The target is Cas2 from Methanosarcina acetivorans, a CRISPR-associated endoribonuclease. The site is mostly a face of beta strands, rich in valine, isoleucine and tyrosine, with polar residues in the strands and adjoining loops.

Target sequence: MYVVIVYDVGVERVNKVRSFLREYMNWVQNSVFEGELTKAEFLKIKSRLKELIQESSDHIIFYSSRDRKYLGIEDLGTPKADTSNII

Starting nanobody: QVQLVESGGGVVQPGRSLRLSCAASGFTYPTLLIGWYRQAPGKQRELVASILEGNGIINYADSVKGRFTISRDNSKNTMYLQMNSLKPEDTAVYYCAKLVDIYRTRARFYWGQGTQVTVSS

In silico complex, binder last:
């Protein structure tokens, strides 16, 4: 499944969130990660993120789809940020 | 300074339509995401619709799919929410939101003051 994660996390926790997401996903830009994940990986990521954040002050949005769906206004006219393979 | 101003809320009968607008001003940092949230009395704020700016991915809450459409006009710094086939369950305060990349160290949401939408017979 294709997943994009976008987050507003306080400075005290943001580095831990970023370091964790780098283990599974591709960095797109600040506070934005994307990647192809198994269902098990996605559930694990959600569970771990819940442990890492402060739910009262942090916010995470999960986009998930079986197929990639780009309505990319940016994709039509602009190269994406360097998302070259981290692996 | 930075400001988000919602408009277009009101009282309507079930099955009718409303269009919400959100004018943005004063933003100098890159926008990562624009969206609409809503909060009904006694409930948590929930994401209704969003556009991820980098790749244009649009997402809707399951409860509004096929009825609501988010859009934007970048030349006017304005985003919209077209709400069709409104139901009493859509009654809430609607907030526009912008996720902004600040100092490239974190992102932060900015919120408008909200506009009331009431759907009742």
């Amino acid at each position: 499944m294709y997943v994009v994660i976008v987050y507003d996390v306080g400075v005290e926790r943001v580095n831990k969130v970023r370091s964790f997401l780098r283990e599974y996903m591709n960095w797109v830009q600040n506070s934005v990660f994307e990647g192809e994940l198994t269902k098990a990986e996605f559930l694990k990521i959600k569970s771990r993120l819940k442990e890492l954040i402060q739910e009262s002050s942090d916010h995470i949005i999960f986009y998930s789809s079986r197929d990639r769906k780009y309505l990319g206004i940016e994709d039509l006219g602009t190269p994406k940020a360097d998302t070259s393979n981290i692996i | 300074q930075v400001q988000l101003v919602e408009s277009g809320g009101g009282v309507v009968q079930p099955g009718r339509s409303l269009r919400l607008s959100c004018a943005a001003s004063g933003f100098t940092y890159p926008t990562l995401l624009i969206g609409w949230y809503r909060q009904a009395p006694g409930k948590q704020r929930e994401l209704v619709a969003s556009i991820l700016e980098g790749n244009g991915i649009i997402n809707y809450a399951d409860s509004v799919k096929g009825r609501f459409t988010i859009s934007r006009d970048n030349s006017k710094n304005t985003m919209y929410l077209q709400m069709n086939s409104l139901k009493p369950e859509d009654t809430a305060v609607y907030y526009c939101a912008k996720l902004v990349d600040i100092y490239r160290t974190r992102a932060r949401f900015y919120w408008g003051q909200g506009t009331q939408v009431t759907v009742s017979s």

All structures and binding outcomes here come from computation, and none from measurement. Numbering runs sequentially along each chain. Substitutions are always in the binder, and three-letter names belong to the target unless marked otherwise. Each candidate is compared with the baseline, the best design so far.

The first candidate changes asparagine 55 to isoleucine, leucine 99 to histidine and alanine 107 to leucine. The first two only graze the target, while the alanine's backbone hydrogen-bonds to Ser31. Computed binding goes down. No reliable pose emerges, though crowding at 107 is one possible cause.

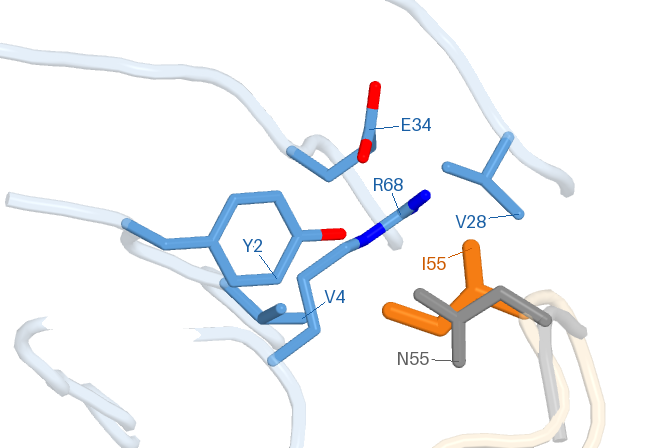
Asparagine 55 to isoleucine near Tyr2, Val4 and Glu34, with the old side chain gray, the new one orange and target residues blue. Here and below, any dashes link polar atoms that lie close in one sampled model; the discussion ignores those that don't recur across predictions.

Next come isoleucine 57 to aspartate, leucine 99 to phenylalanine and aspartate 101 to threonine. Of the original residues, only aspartate 101 makes firm contact, hydrogen-bonding to Asn30. The candidate ranks worse. Its placement is uncertain, but threonine may be too short to keep that bond.

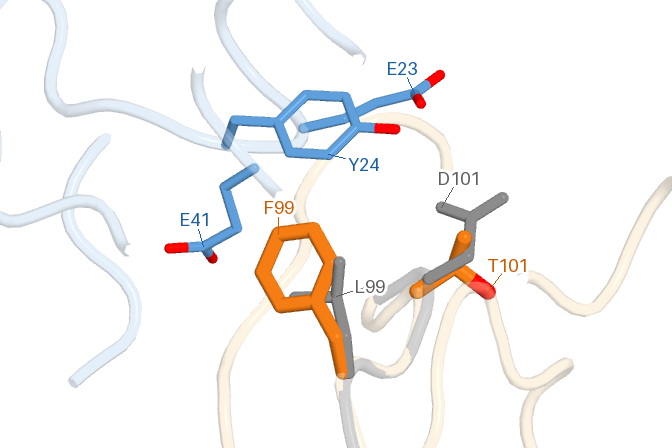
Leucine 99 to phenylalanine and aspartate 101 to threonine, with Glu23, Tyr24 and Glu41.

Serine 50 to methionine is combined with asparagine 55 to valine, glycine 56 to isoleucine and arginine 106 to tryptophan. The serine hydrogen-bonds to Tyr63, and the arginine forms a salt bridge with Asp8. The result is a predicted loss. The pose is unresolved, plausibly because both polar interactions are disrupted.

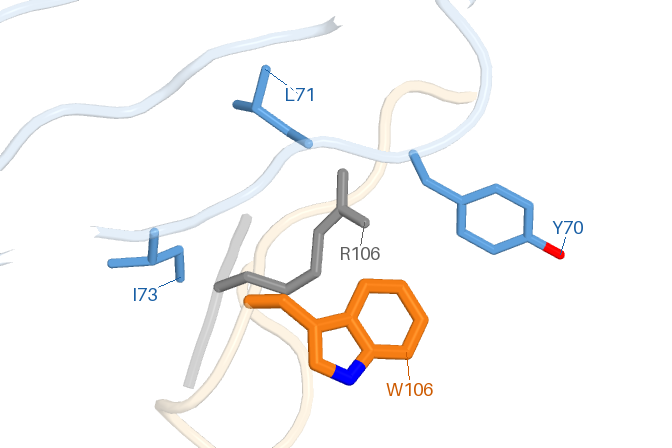
Arginine 106 to tryptophan, with Tyr70, Leu71 and Ile73.

A candidate confined to CDR2 changes serine 50 to leucine, asparagine 55 to tryptophan, glycine 56 to leucine and isoleucine 58 to valine. The serine's bond to Tyr63 is their only substantial contact. Computed binding holds about level. Leucine 50 meets Ile73, and the tryptophan hydrogen-bonds to Tyr2 while covering Val4, Val28 and Val32. These gains may just offset losing the Tyr63 bond and a framework contact with Ile61. The baseline stays.

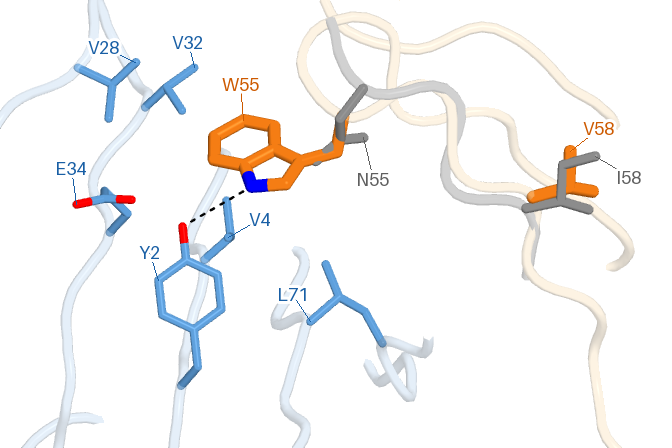
Asparagine 55 to tryptophan and isoleucine 58 to valine, with Tyr2, Val28 and Leu71.

Leucine 32, arginine 106 and phenylalanine 109 each change to lysine. The leucine rests on Gln29, the arginine pairs with Asp8, and the ring lies against Asp8, His59 and Ile61. This is expected to reduce affinity. No dependable pose results; lysine probably replaces an aromatic ring poorly.

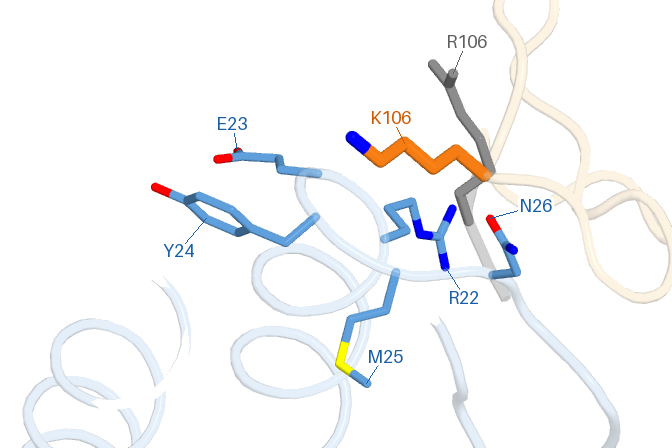
Arginine 106 to lysine, with Arg22, Glu23 and Tyr24.

Another candidate takes glycine 54 to valine, arginine 104 to serine, threonine 105 to leucine and alanine 107 to glycine. Apart from the alanine's backbone bond to Ser31, the existing contacts are faint. It ranks worse. The structure is too uncertain to explain why, although glycine could loosen CDR3.

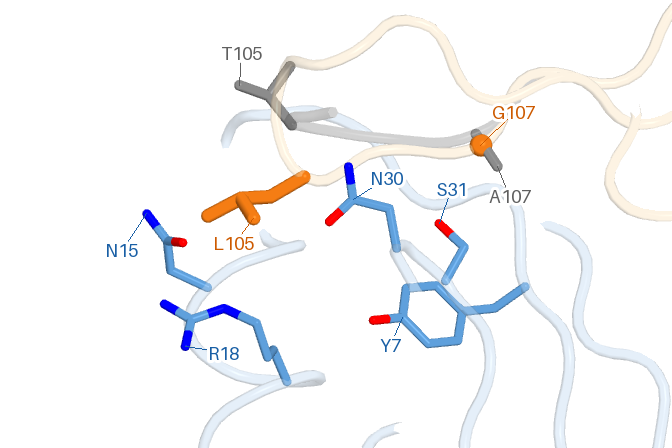
Alanine 107 to glycine and threonine 105 to leucine, with Arg18, Asn30 and Ser31.

Glycine 54 to histidine arrives with glycine 56 to leucine and arginine 104 to serine. Beforehand, position 54 skims Gln29, 104 skims Asn30, and 56 has no lasting partner. The predicted gain is large. Histidine lies against Val28 and Val32 and hydrogen-bonds to Glu34, while the other two add no contacts. Filling the space beside the valines is a likely explanation, though no variant isolates it. All three substitutions enter the baseline.

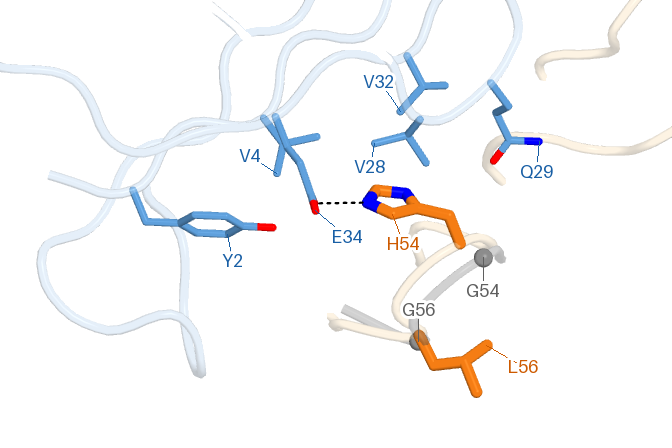
Glycine 54 to histidine and glycine 56 to leucine, with Val28, Val32 and Glu34.

From there, histidine 54 to valine joins asparagine 55 to glycine and alanine 107 to glycine. These affect the histidine's new contacts, a light touch on Tyr2 and the backbone bond to Ser31. Computed binding drops sharply. The pose is unsettled, perhaps because the glycines make two loops more flexible.

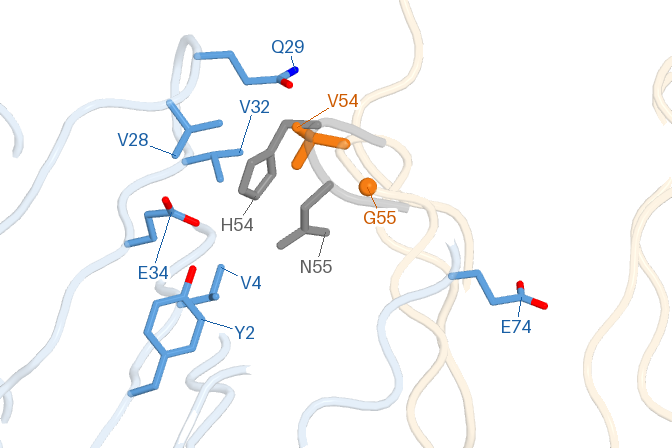
Histidine 54 to valine and asparagine 55 to glycine, with Tyr2, Val28 and Glu34.

The next substitutions are tyrosine 29 to serine, aspartate 101 to glutamate and serine 104 to arginine. The tyrosine has no stable partner, and the others touch Asn30. This ranks far worse. With no trustworthy structure, one guess is that glutamate's extra length spoils the hydrogen bond to Asn30.

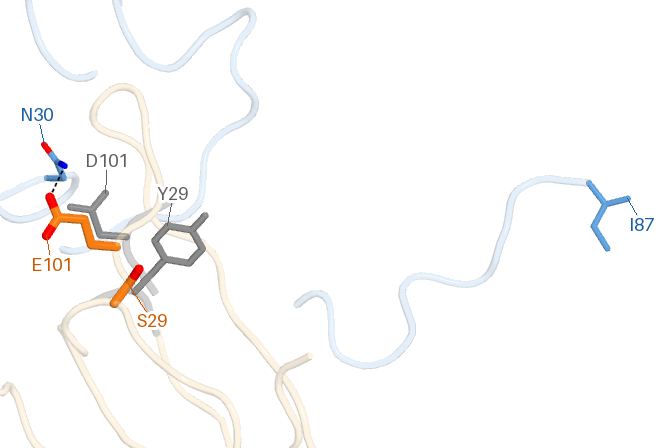
Aspartate 101 to glutamate and tyrosine 29 to serine, with Asn30 and Ile87.

Leucine 52 to valine comes with isoleucine 58 to phenylalanine and arginine 108 to histidine. The leucine contacts Val4 and Tyr63, the isoleucine is unengaged, and the arginine sits near the similarly charged Lys80. A large predicted loss follows. The binder's position is unclear, but shorter reach at 52 might outweigh any relief of repulsion.

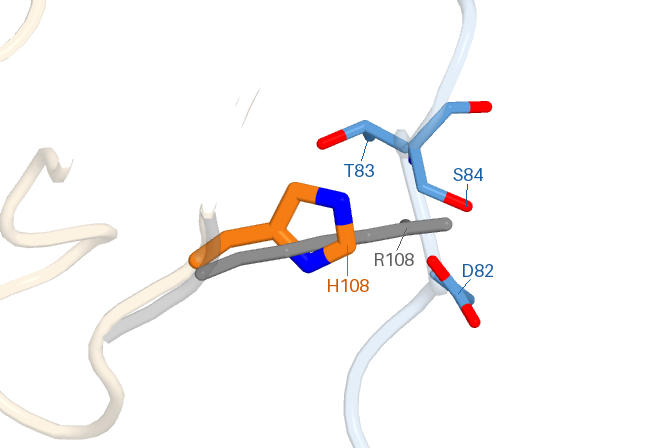
Arginine 108 to histidine, with Asp82, Thr83 and Ser84.

Tyrosine 29 to alanine, isoleucine 58 to phenylalanine and phenylalanine 109 to arginine follow. Only position 109 has steady partners, Asp8 and Ile61. Affinity is expected to fall steeply. No clear pose forms, and a charge probably suits the greasy Ile61 less than a ring does.

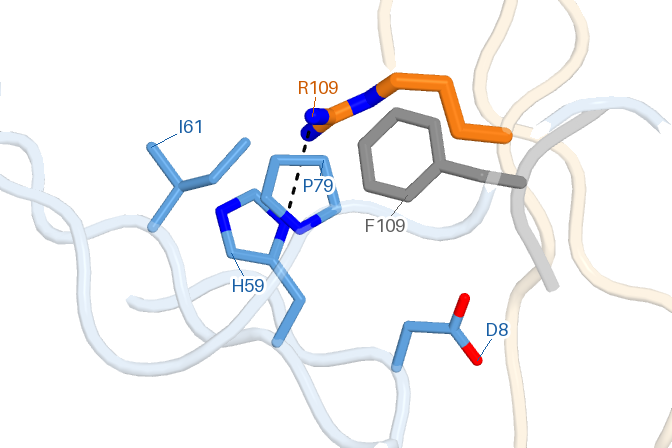
Phenylalanine 109 to arginine, with Asp8, His59 and Ile61.

Tyrosine 29 to phenylalanine accompanies histidine 54 to valine and asparagine 55 to leucine. The histidine, on Val28, Val32 and Glu34, is the only one firmly engaged. Computed binding goes far down. Losing the Glu34 bond may contribute, but the uncertain pose cannot confirm that.

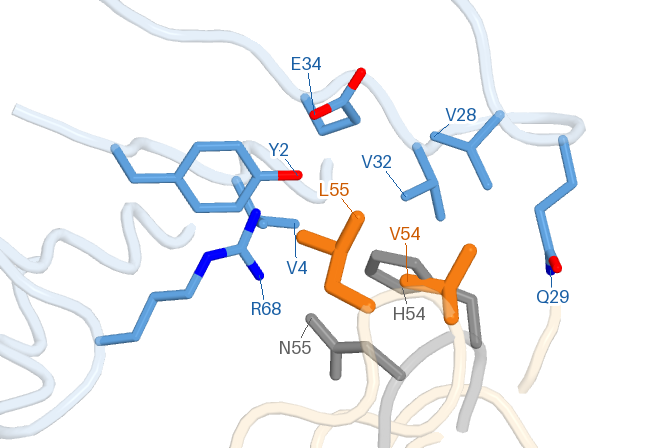
Asparagine 55 to leucine and histidine 54 to valine, with Val4, Val28 and Glu34.

Another set changes asparagine 59 to methionine, serine 104 to glutamine and tyrosine 110 to serine. The asparagine nestles among Tyr63, Leu71 and Ile73, the serine brushes Asn30, and the tyrosine meets Asn85. The candidate ranks much worse. It lacks a convincing pose; methionine may fit badly, or the missing ring may matter.

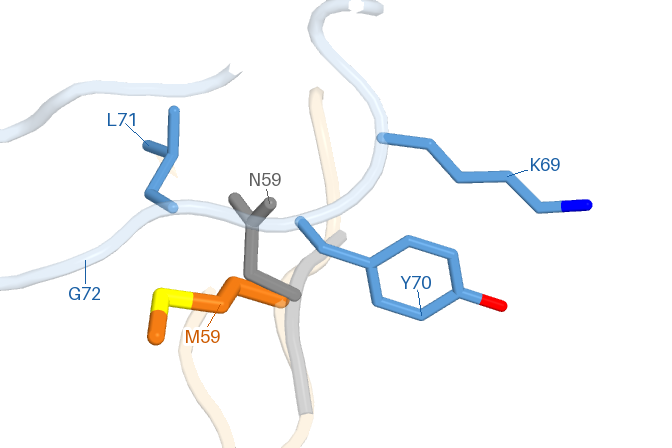
Asparagine 59 to methionine, with Tyr70, Leu71 and Gly72.

Isoleucine 34 to methionine is tried with histidine 54 to valine and threonine 105 to aspartate. The isoleucine has no regular target contact, the histidine bonds to Glu34, and the threonine grazes Val14, Arg18 and Asn30. The predicted loss is large, and there are no reliable contacts to explain it.

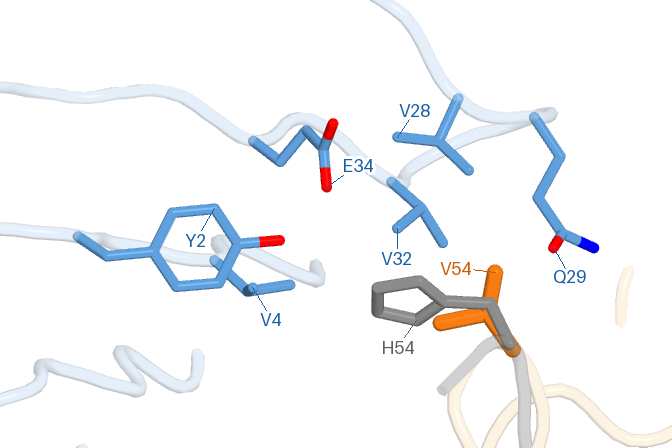
Histidine 54 to valine, with Val28, Val32 and Glu34.

Leucine 32 to valine, histidine 54 to valine, asparagine 59 to valine and alanine 107 to serine come together. The old residues touch Gln29, Val28, Tyr63 and Ser31 respectively, among others. Computed binding goes up, and all four are kept. Valine 54 rests on Val28 and Gln29, valine 59 sits among Tyr63, Leu71 and Ile73, serine 107 hydrogen-bonds to Ser31, and valine 32 touches only lightly. A nonpolar residue at 59 plausibly matches its surroundings better. Valine 54 is evidently tolerated here, so its earlier losses may have depended on the accompanying residues.

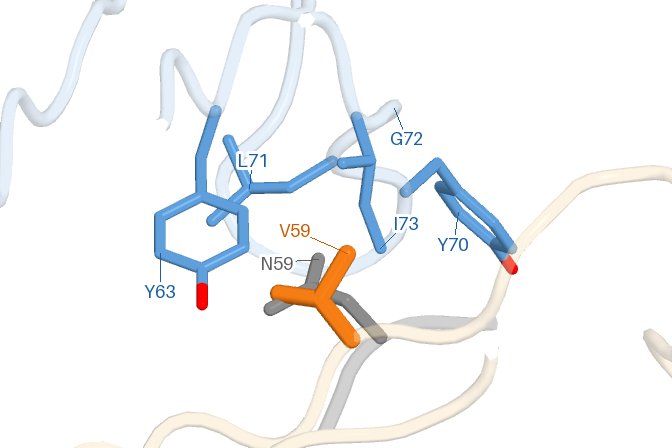
Asparagine 59 to valine, with Tyr63, Leu71 and Ile73.

On this baseline, the substitutions are valine 32 to leucine, valine 54 to arginine, isoleucine 57 to leucine and serine 104 to arginine. Both valines border Gln29, the isoleucine meets Leu71, and the serine has a backbone hydrogen bond to Asn30. The combination ranks worse. Arginine 54 gains a salt bridge with Glu34, but position 104 leaves Asn30 and the binder's Trp111 loses Lys80 and Asn85, which may cost more.

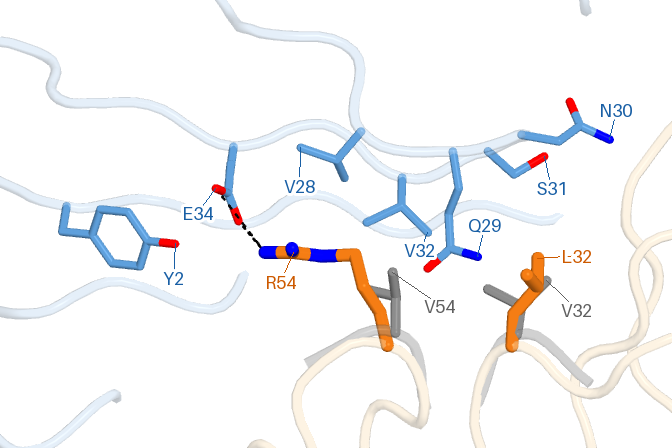
Valine 54 to arginine and valine 32 to leucine, with Val28, Gln29 and Glu34.

Asparagine 55 to leucine joins serine 104 to histidine and threonine 105 to leucine. The asparagine is unengaged, the serine bonds to Asn30, and the threonine skims Val14 and Asn30. Predicted binding is essentially unchanged, so the baseline stands. Leucine 55 reaches Val4 and Val28, and leucine 105 reaches Val11. However, binder positions 52 and 54 lose contact with Val32 and Val28, suggesting a trade.

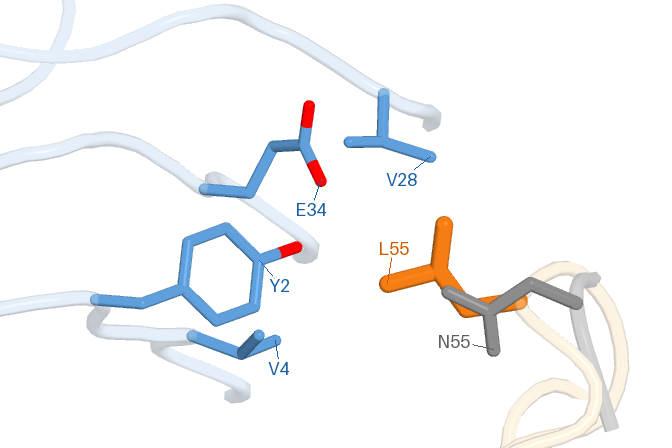
Asparagine 55 to leucine, with Tyr2, Val4 and Val28.

Valine 59 to phenylalanine, aspartate 101 to asparagine and phenylalanine 109 to arginine alter contacts with the Tyr63 patch, Asn30, and Asp8 and Ile61 respectively. They are expected to reduce affinity greatly. The pose is indeterminate, possibly because three anchoring points change at once.

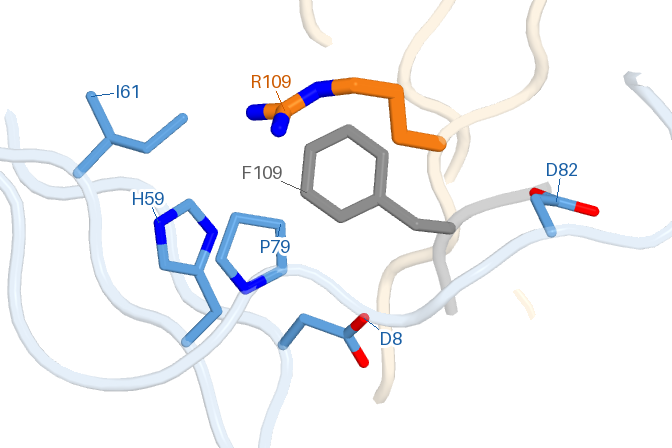
Phenylalanine 109 to arginine, with Asp8, Ile61 and Pro79.

Tyrosine 29 to serine is combined with serine 104 to histidine and threonine 105 to leucine. In this baseline the tyrosine leans on Ile87, the serine bonds to Asn30, and the threonine brushes Val14 and Asn30. There is a slight predicted gain, and all three carry forward. Serine 29 has no stable partner and the others touch only lightly, so the contacts do not explain the improvement.

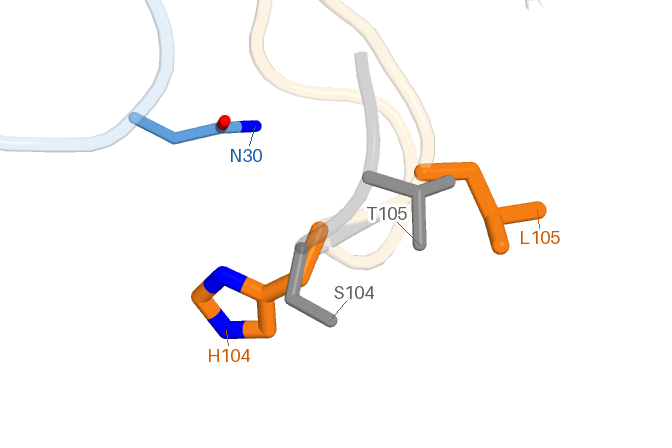
Threonine 105 to leucine and serine 104 to histidine, with Asn30.

That candidate is the best overall, and its computed binding ranks far above the start.

Final sequence: QVQLVESGGGVVQPGRSLRLSCAASGFTSPTVLIGWYRQAPGKQRELVASILEVNLIIVYADSVKGRFTISRDNSKNTMYLQMNSLKPEDTAVYYCAKLVDIYHLRSRFYWGQGTQVTVSS

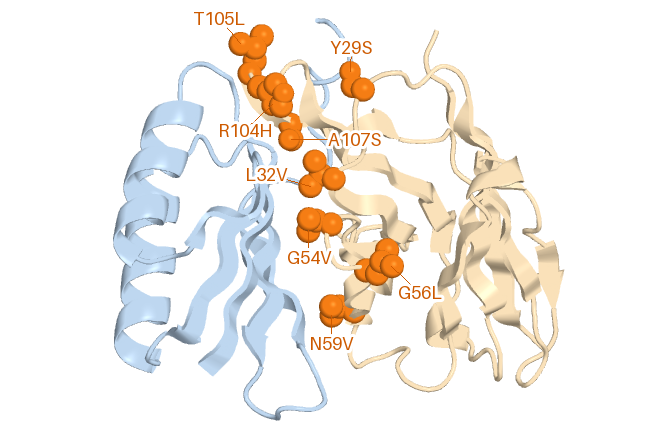
The final complex, with the target pale blue, the binder pale orange and side chains that differ from the start as orange spheres.

The predictions favor a binder that covers the target's strands with modest nonpolar side chains. The binder's Leu52 meets Val32, its Val54 meets Val28 and Gln29, and its Val59 fits among Tyr63, Leu71 and Ile73. Histidine also serves at 54. Further support comes from the binder's Leu33 and Ser50 on Tyr63, its Tyr37 on His59, its Leu47 on Ile61 and Ile73, and its Arg45 and Trp111 on Pro79 and Lys80.

In CDR3, the predictions favor aspartate at 101 for Asn30, arginine at 106 for Asp8, alanine or serine at 107 for Ser31, and phenylalanine at 109 against Asp8, His59 and Ile61. They disfavor candidates that replace 101 or 106, put a positive charge at 109, or place glycine or leucine at 107. Because the substitutions come in groups, each of these preferences is an inference. Extra hydrophobic bulk at 55 can add contacts, but none of the candidates carrying it shows a predicted gain.